# Minibinder design against the HTH domain-containing protein of Cyanobium usitatum

The target is an HTH domain-containing protein from Cyanobium usitatum, possibly a single domain of it.

Target sequence: MDFRKLCSALRLLETQGGDARIADAQIIALLMERGPQTYEQLCSHLALSNSAVSRTVQRLSAINRKGKPGFGLVAVERDPREGRRYLALLSQRGRVFLDGIEAS

Starting binder: MGEETVESIVEDIERYLREQLGEDAAREFREIVKELRRENKDGDDLNALAIKILKAGLRIVEENQQ

Computed backbone of the complex, before any changes:
Amino acid sequence: MDFRKLCSALRLLETQGGDARIADAQIIALLMERGPQTYEQLCSHLALSNSAVSRTVQRLSAINRKGKPGFGLVAVERDPREGRRYLALLSQRGRVFLDGIEAS
Amino acid sequence: MGEETVESIVEDIERYLREQLGEDAAREFREIVKELRRENKDGDDLNALAIKILKAGLRIVEENQQ
Repeated sequence: MDFRKLCSALRLLETQGGDARIADAQIIALLMERGPQTYEQLCSHLALSNSAVSRTVQRLSAINRKGKPGFGLVAVERDPREGRRYLALLSQRGRVFLDGIEAS
Repeated sequence: MGEETVESIVEDIERYLREQLGEDAAREFREIVKELRRENKDGDDLNALAIKILKAGLRIVEENQQ
């Protein structure tokens, strides 16, 4: 895990007004470092359970089940190479905010 | 969150500090981590501990850039 990306992720989360959790920062930092990742890859790279990854990705998602804005920093899309798998990736909003954090 | 997650974060930061700033910085970080873990035995959650550890690593980097 890249230390500087982990710090940038934590700073971003702190600007969002919520309680930052280390798993939130770890997932963001890994996506900054490696790009889109499957849930299995997130579990393997971070030594997190499937349920922990799923809950964290949901916390970071753009829109919750009730149609309200979430953090909007991570998106989930179907893997174009393997349509039965999903990829977590930084959302466009997440990349814009990270660019701002790293430029300041 | 488990203790293994905290240890993984410590190892990653220690490796970064050793590679970028040398053994003295890595040793300083380990001593700070020992102190933070000792303080956490009084009931702090592991999430809070991990964030304190990360911020300690960042402080060492910032001090070595002056």

Every complex here is a computed model, so structures and binding outcomes are predictions, not measurements.

## 1. I9L/D12E/K55A

In this model, I9L/D12E/K55A appears to leave the binder far worse at binding the target than the starting design, which remains the current lead. On the binder's first helix, I9 rests against target I22 and D12 grazes target M1. On its third helix, K55 lies along target L10 and forms a salt bridge with target E14. Alanine can supply neither lysine's reach nor its charge, but the mutant cannot be placed reliably on the target, and no single change can be blamed.

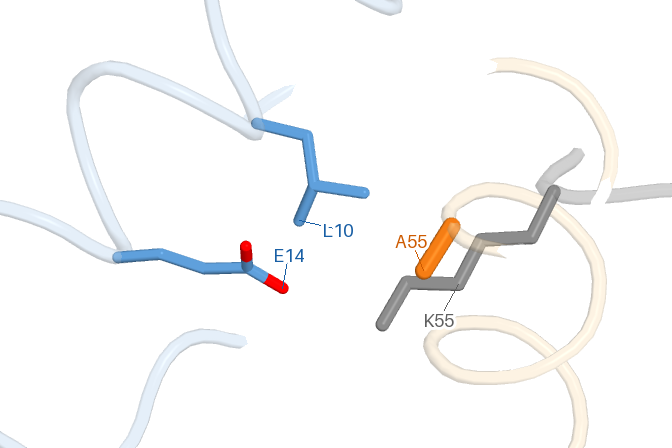
K55A beside target L10 and E14, with the old side chain in gray, the new one in orange and target residues in blue. In every panel, a dashed line is a polar contact in that particular model; the text goes by what most predictions agree on, which may be fewer bonds.

## 2. L58V

Given L58V, the mutant is expected to roughly equal the current lead in binding, and the change is not kept. L58, on the third helix, contacts target C7. Valine holds that contact and adds target F3, while binder K55 slips off target L10. The gain and loss may cancel, and leucine itself seems dispensable here.

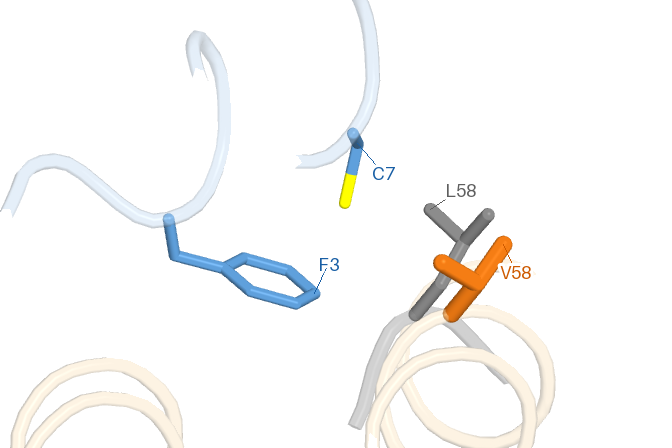
L58V with target F3 and C7.

## 3. N47K

In the presence of N47K, predicted binding is greatly diminished, so the lead stands. N47, early in the third helix, leans on target R21 and hydrogen-bonds to the backbone of target I22. No dependable complex emerges with lysine. It is probably too long to reproduce that bond, and it brings a positive charge close to an arginine.

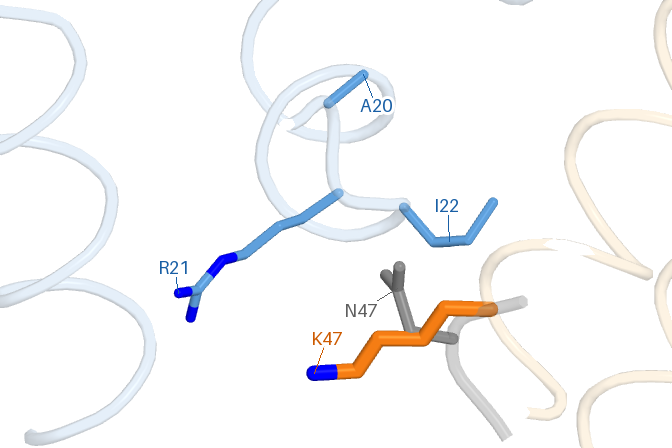
N47K with target A20, R21 and I22.

## 4. N47H

Taken on its own, N47H appears to strongly disfavor binding in the model and is dropped. Histidine can form hydrogen bonds and is mostly uncharged, yet it too leaves the binder without a well-defined position. Charge alone is therefore unlikely to explain the lysine result. The site beside target R21 and the I22 backbone seems to need a compact polar group.

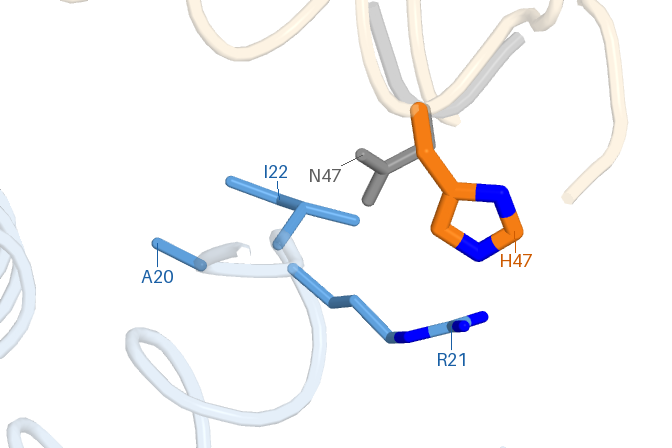
N47H with target A20, R21 and I22.

## 5. N47E/L54I/K55M

With N47E/L54I/K55M in place, the binder is predicted to underperform the current lead by a wide margin, and all are discarded. The modelled binding mode becomes uncertain. Glutamate lengthens the side chain at 47, and methionine cannot form the salt bridge to target E14. Isoleucine moves the branch point of L54, which nestles among target F3, L6, C7 and L10. Any of these could be responsible.

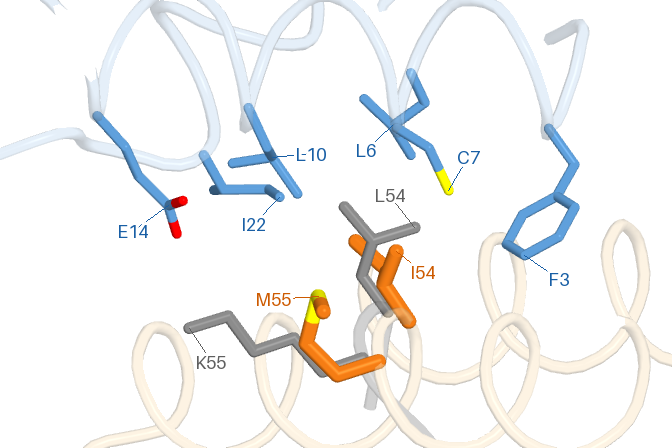
L54I and K55M with target F3, L6, C7, L10, E14 and I22.

## 6. Y16M

Y16M appears to leave the binder worse at binding in this model, and tyrosine stays. From the first helix, Y16 covers target F3 and R4. Methionine retains only F3, and a new contact between binder I51 and target L10 does not make up the difference. A flat aromatic ring probably offers the arginine a better surface than a slender, flexible chain does.

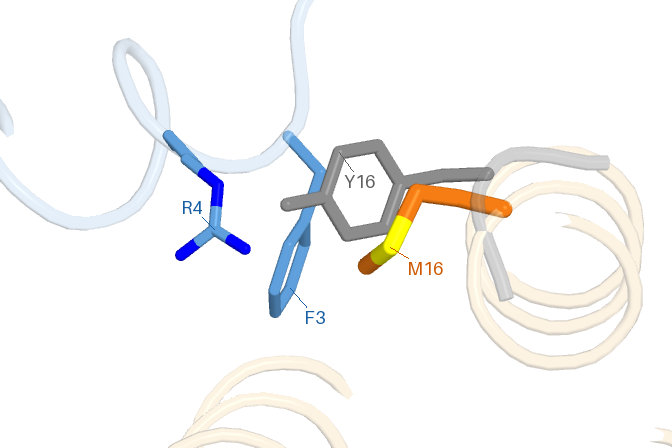
Y16M with target F3 and R4.

## 7. I9T

Given I9T, the mutant is expected to fall short of the current lead and is set aside. Binder I9 makes a hydrophobic contact with target I22, whereas the threonine mutant has no trustworthy modelled position. Threonine keeps the branched shape but is smaller and carries a hydroxyl, which likely makes it a poorer partner for a nonpolar side chain.

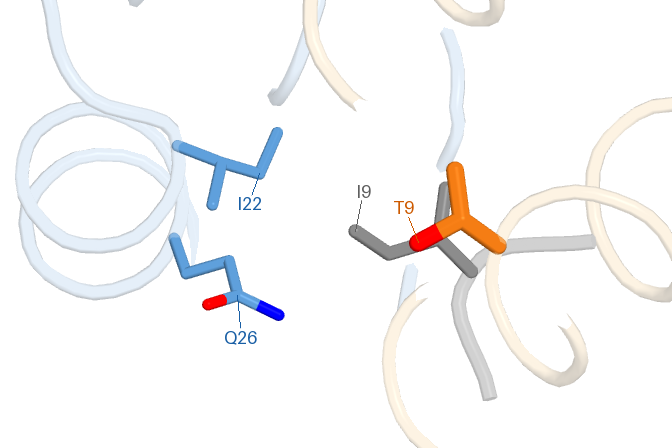
I9T with target I22 and Q26.

## 8. A50Q

With A50Q, modelled binding appears sharply diminished, and the lead is unchanged. The methyl group of A50, on the third helix, meets target I22 directly. With glutamine, the model cannot settle on a complex. The likely reason is that so close an approach leaves no room for a long polar side chain.

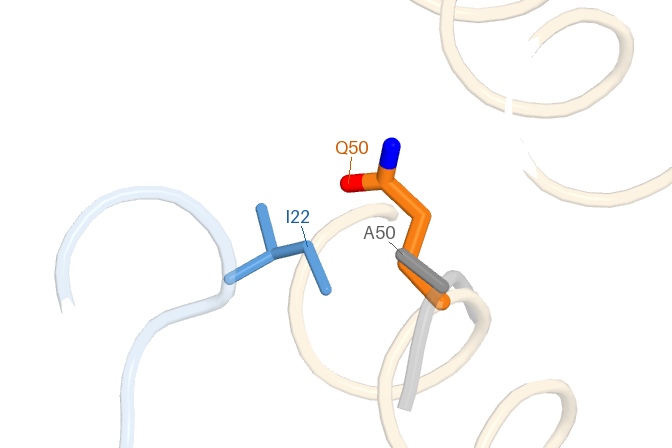
A50Q with target I22.

## 9. L58E

On its own, L58E appears to favor binding in the model, and this mutant becomes the current lead. Like leucine, glutamate touches target C7, but it also forms a salt bridge with target R11. Its methylene groups can preserve the packing while its carboxylate reaches the arginine. Since valine is neutral here, the added charge pair is the most plausible source of the gain.

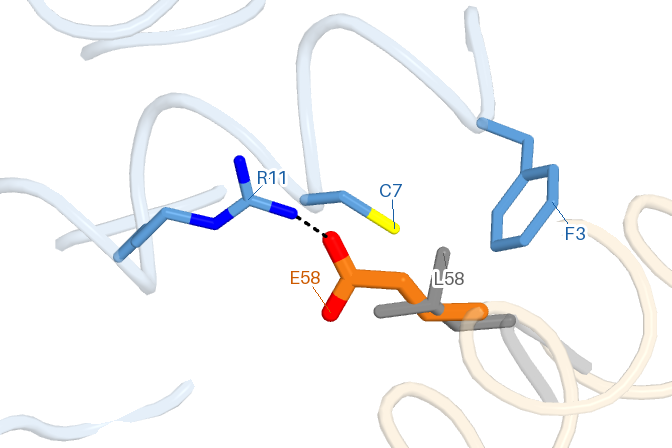
L58E with target F3, C7 and R11.

## 10. Q65E

With Q65E in place, the binder is predicted to about match the current lead, so the change is not adopted. Q65, near the end of the third helix, has no lasting contact with the target. Glutamate forms a salt bridge with target R4, and binder Y16 gains a hydrogen bond to the same arginine. These contacts bring no clear benefit, perhaps because water competes well for charges at the rim of an interface.

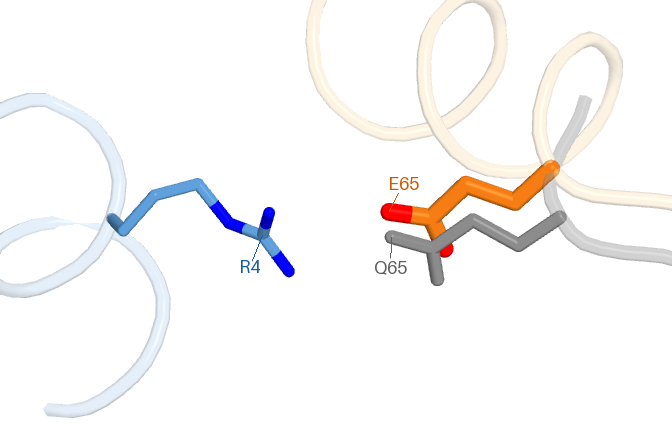
Q65E with target R4.

## 11. L54F

In this model, L54F appears to make the binder much worse at binding, and leucine is retained. Phenylalanine still meets target F3, L6 and L10, but trades target C7 for I22. Elsewhere, binder I9 loses target I22, binder Y16 no longer lies against target R4, and binder K55 leaves target L10. Such scattered losses suggest that the ring is too bulky for this central site and shifts the whole binder.

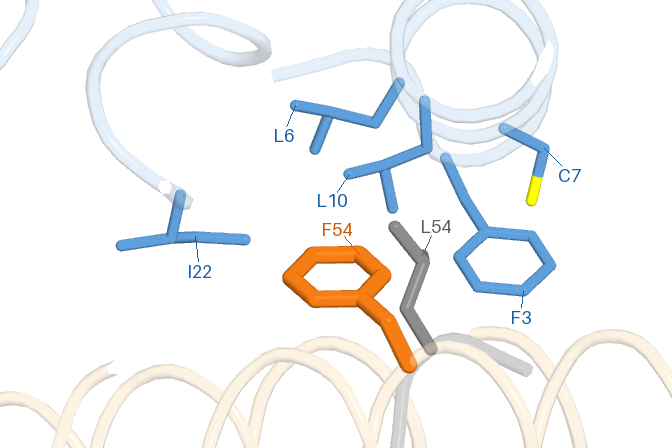
L54F with target F3, L6, C7, L10 and I22.

## 12. I13T/N47D/Q65E

Given I13T/N47D/Q65E, the mutant is expected to far surpass the current lead in binding, and it takes over with all these changes added to L58E. On the first helix, T13 keeps isoleucine's contact with target F3. D47 preserves the contact with target R21 and the hydrogen bond to the target I22 backbone, and now also packs against I22. E65 only brushes target R4. Binder D12 gains a hydrogen bond to the backbone of target M1, and binder Y16 gains one to target R4.

Aspartate is about the size of asparagine and puts a negative charge near R21, which would fit the poor predictions for longer or bulkier residues at 47. Q65E alone was neutral on the same lead, pointing toward I13T or N47D, but neither is tested separately, so the credit belongs to the combination.

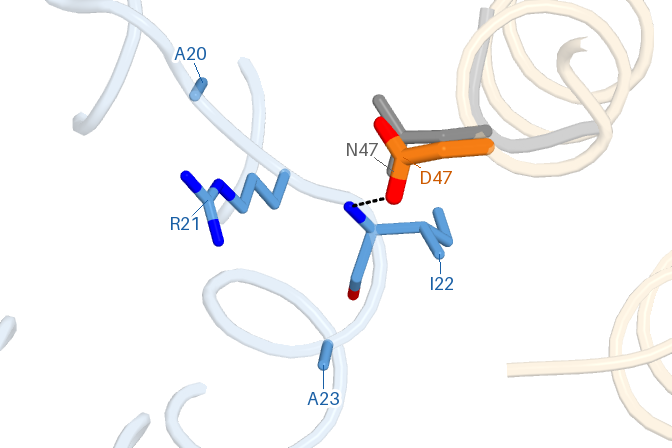
N47D with target A20, R21, I22 and A23.

## 13. A48K

In the presence of A48K, predicted binding appears essentially unaffected, and the change is not carried forward. Although position 48 follows D47 on the third helix, neither alanine nor lysine engages the target consistently. The side chain probably points away from the interface, where size and charge matter little.

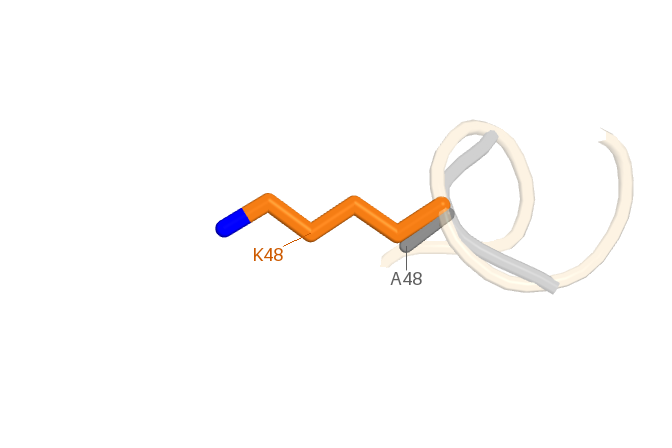
A48K, with no target residue close enough to be drawn.

## 14. E11A/N40V/E62D

Taken together, the changes in E11A/N40V/E62D appear binding-neutral in the model, and the lead stays. Binder E11 is on the first helix, N40 in a loop and E62 on the third helix. None has a persistent target contact before or after the change, which is consistent with the flat result.

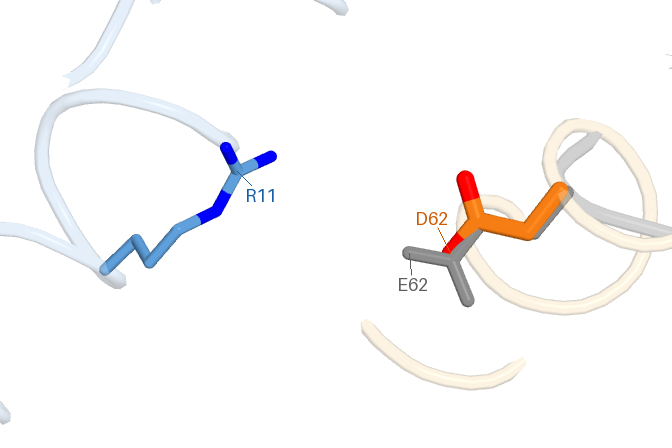
E62D with target R11.

## 15. M1L/I51L/L54W

With M1L/I51L/L54W in place, the binder is predicted to underperform the current lead badly, and none of the changes is kept. In the lead, the binder's N-terminal M1 touches target I22, its third-helix I51 contacts target R21 and I22, and L54 sits among target F3, L6, C7 and L10. The mutant yields no reliable complex. Tryptophan is the natural suspect, being larger even than phenylalanine, but the other changes may also contribute.

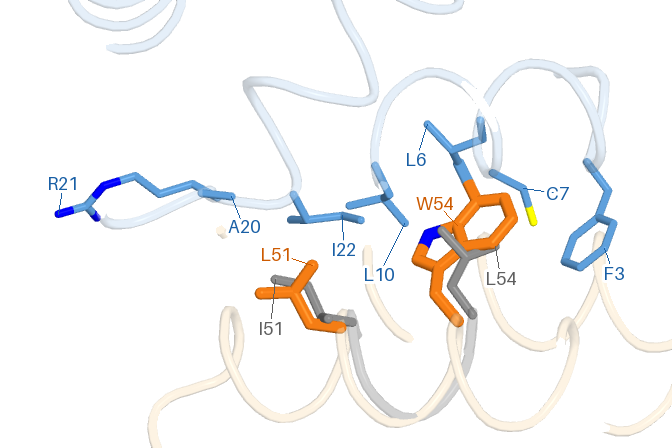
L54W and I51L with target F3, L6, C7, L10, A20, R21 and I22.

## 16. N40V/A56S/V61A

In this model, N40V/A56S/V61A appears to leave the binder no better or worse at binding, so the lead is retained. Loop position 40 and third-helix position 56 make no regular target contact with either residue. V61, further along that helix, rests on target F3, which alanine scarcely reaches. That contact seems to contribute little, unless the accompanying changes mask its loss.

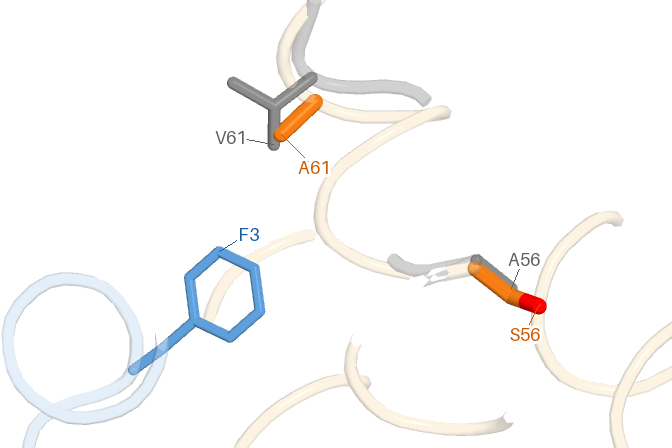
V61A and A56S with target F3.

## 17. Y16E

Given Y16E, the mutant is expected to fall far short of the current lead and is rejected. Glutamate keeps target F3 but loses both the packing and the hydrogen bond that tyrosine makes with target R4, despite its complementary charge. Binder D12 also loses its bond to the target M1 backbone, and binder I51 comes away from target R21 and I22. Together with Y16M, this suggests that the ring helps seat the binder in a way a flexible chain does not.

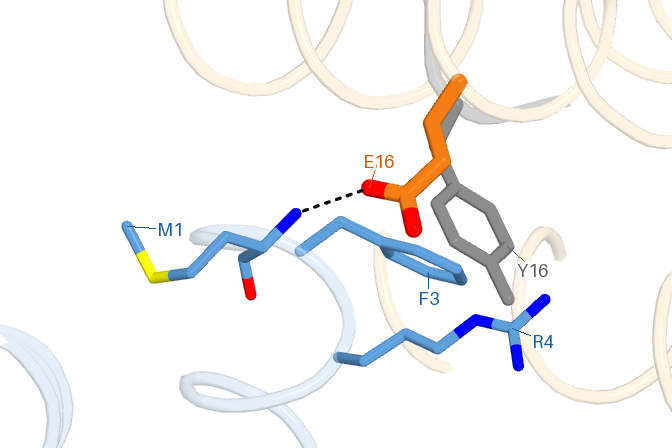
Y16E with target M1, F3 and R4.

## What the predictions favor

The best design is mutant 12, which differs from the start by I13T/N47D/L58E/Q65E. It is predicted to bind far better than the starting binder, with a confidently modelled interface.

Final sequence: MGEETVESIVEDTERYLREQLGEDAAREFREIVKELRRENKDGDDLDALAIKILKAGERIVEENEQ

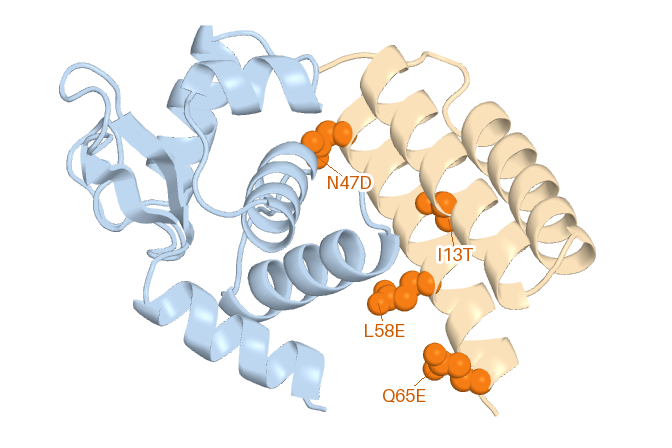
The whole final complex, with the target in pale blue, the binder in pale orange and side chains that differ from the start as orange spheres.

The predictions favor a closely fitted hydrophobic center. Binder L54 suits the patch formed by target F3, L6, C7 and L10, and larger aromatics there are best avoided. Target I22 is met by binder M1, I9, A50 and I51, with a nonpolar residue preferred at 9 and a small one at 50. Binder 16 favors tyrosine over methionine or glutamate against target F3 and R4, while threonine at 13 suffices against F3.

Around that center, the models favor well-placed polar groups. Binder 47 should be short and able to hydrogen-bond to the target I22 backbone, with aspartate in the best design and lysine and histidine strongly disfavored. Glutamate at 58 pairs with target R11, and binder D12 bonds to the target M1 backbone. Binder K55, paired with target E14, is worth keeping, although it is only ever changed alongside other residues. Changes at binder 11, 40, 48, 56, 61, 62 and 65 make little predicted difference without changes elsewhere, so this target appears to reward fit at the center and complementary charge close beside it.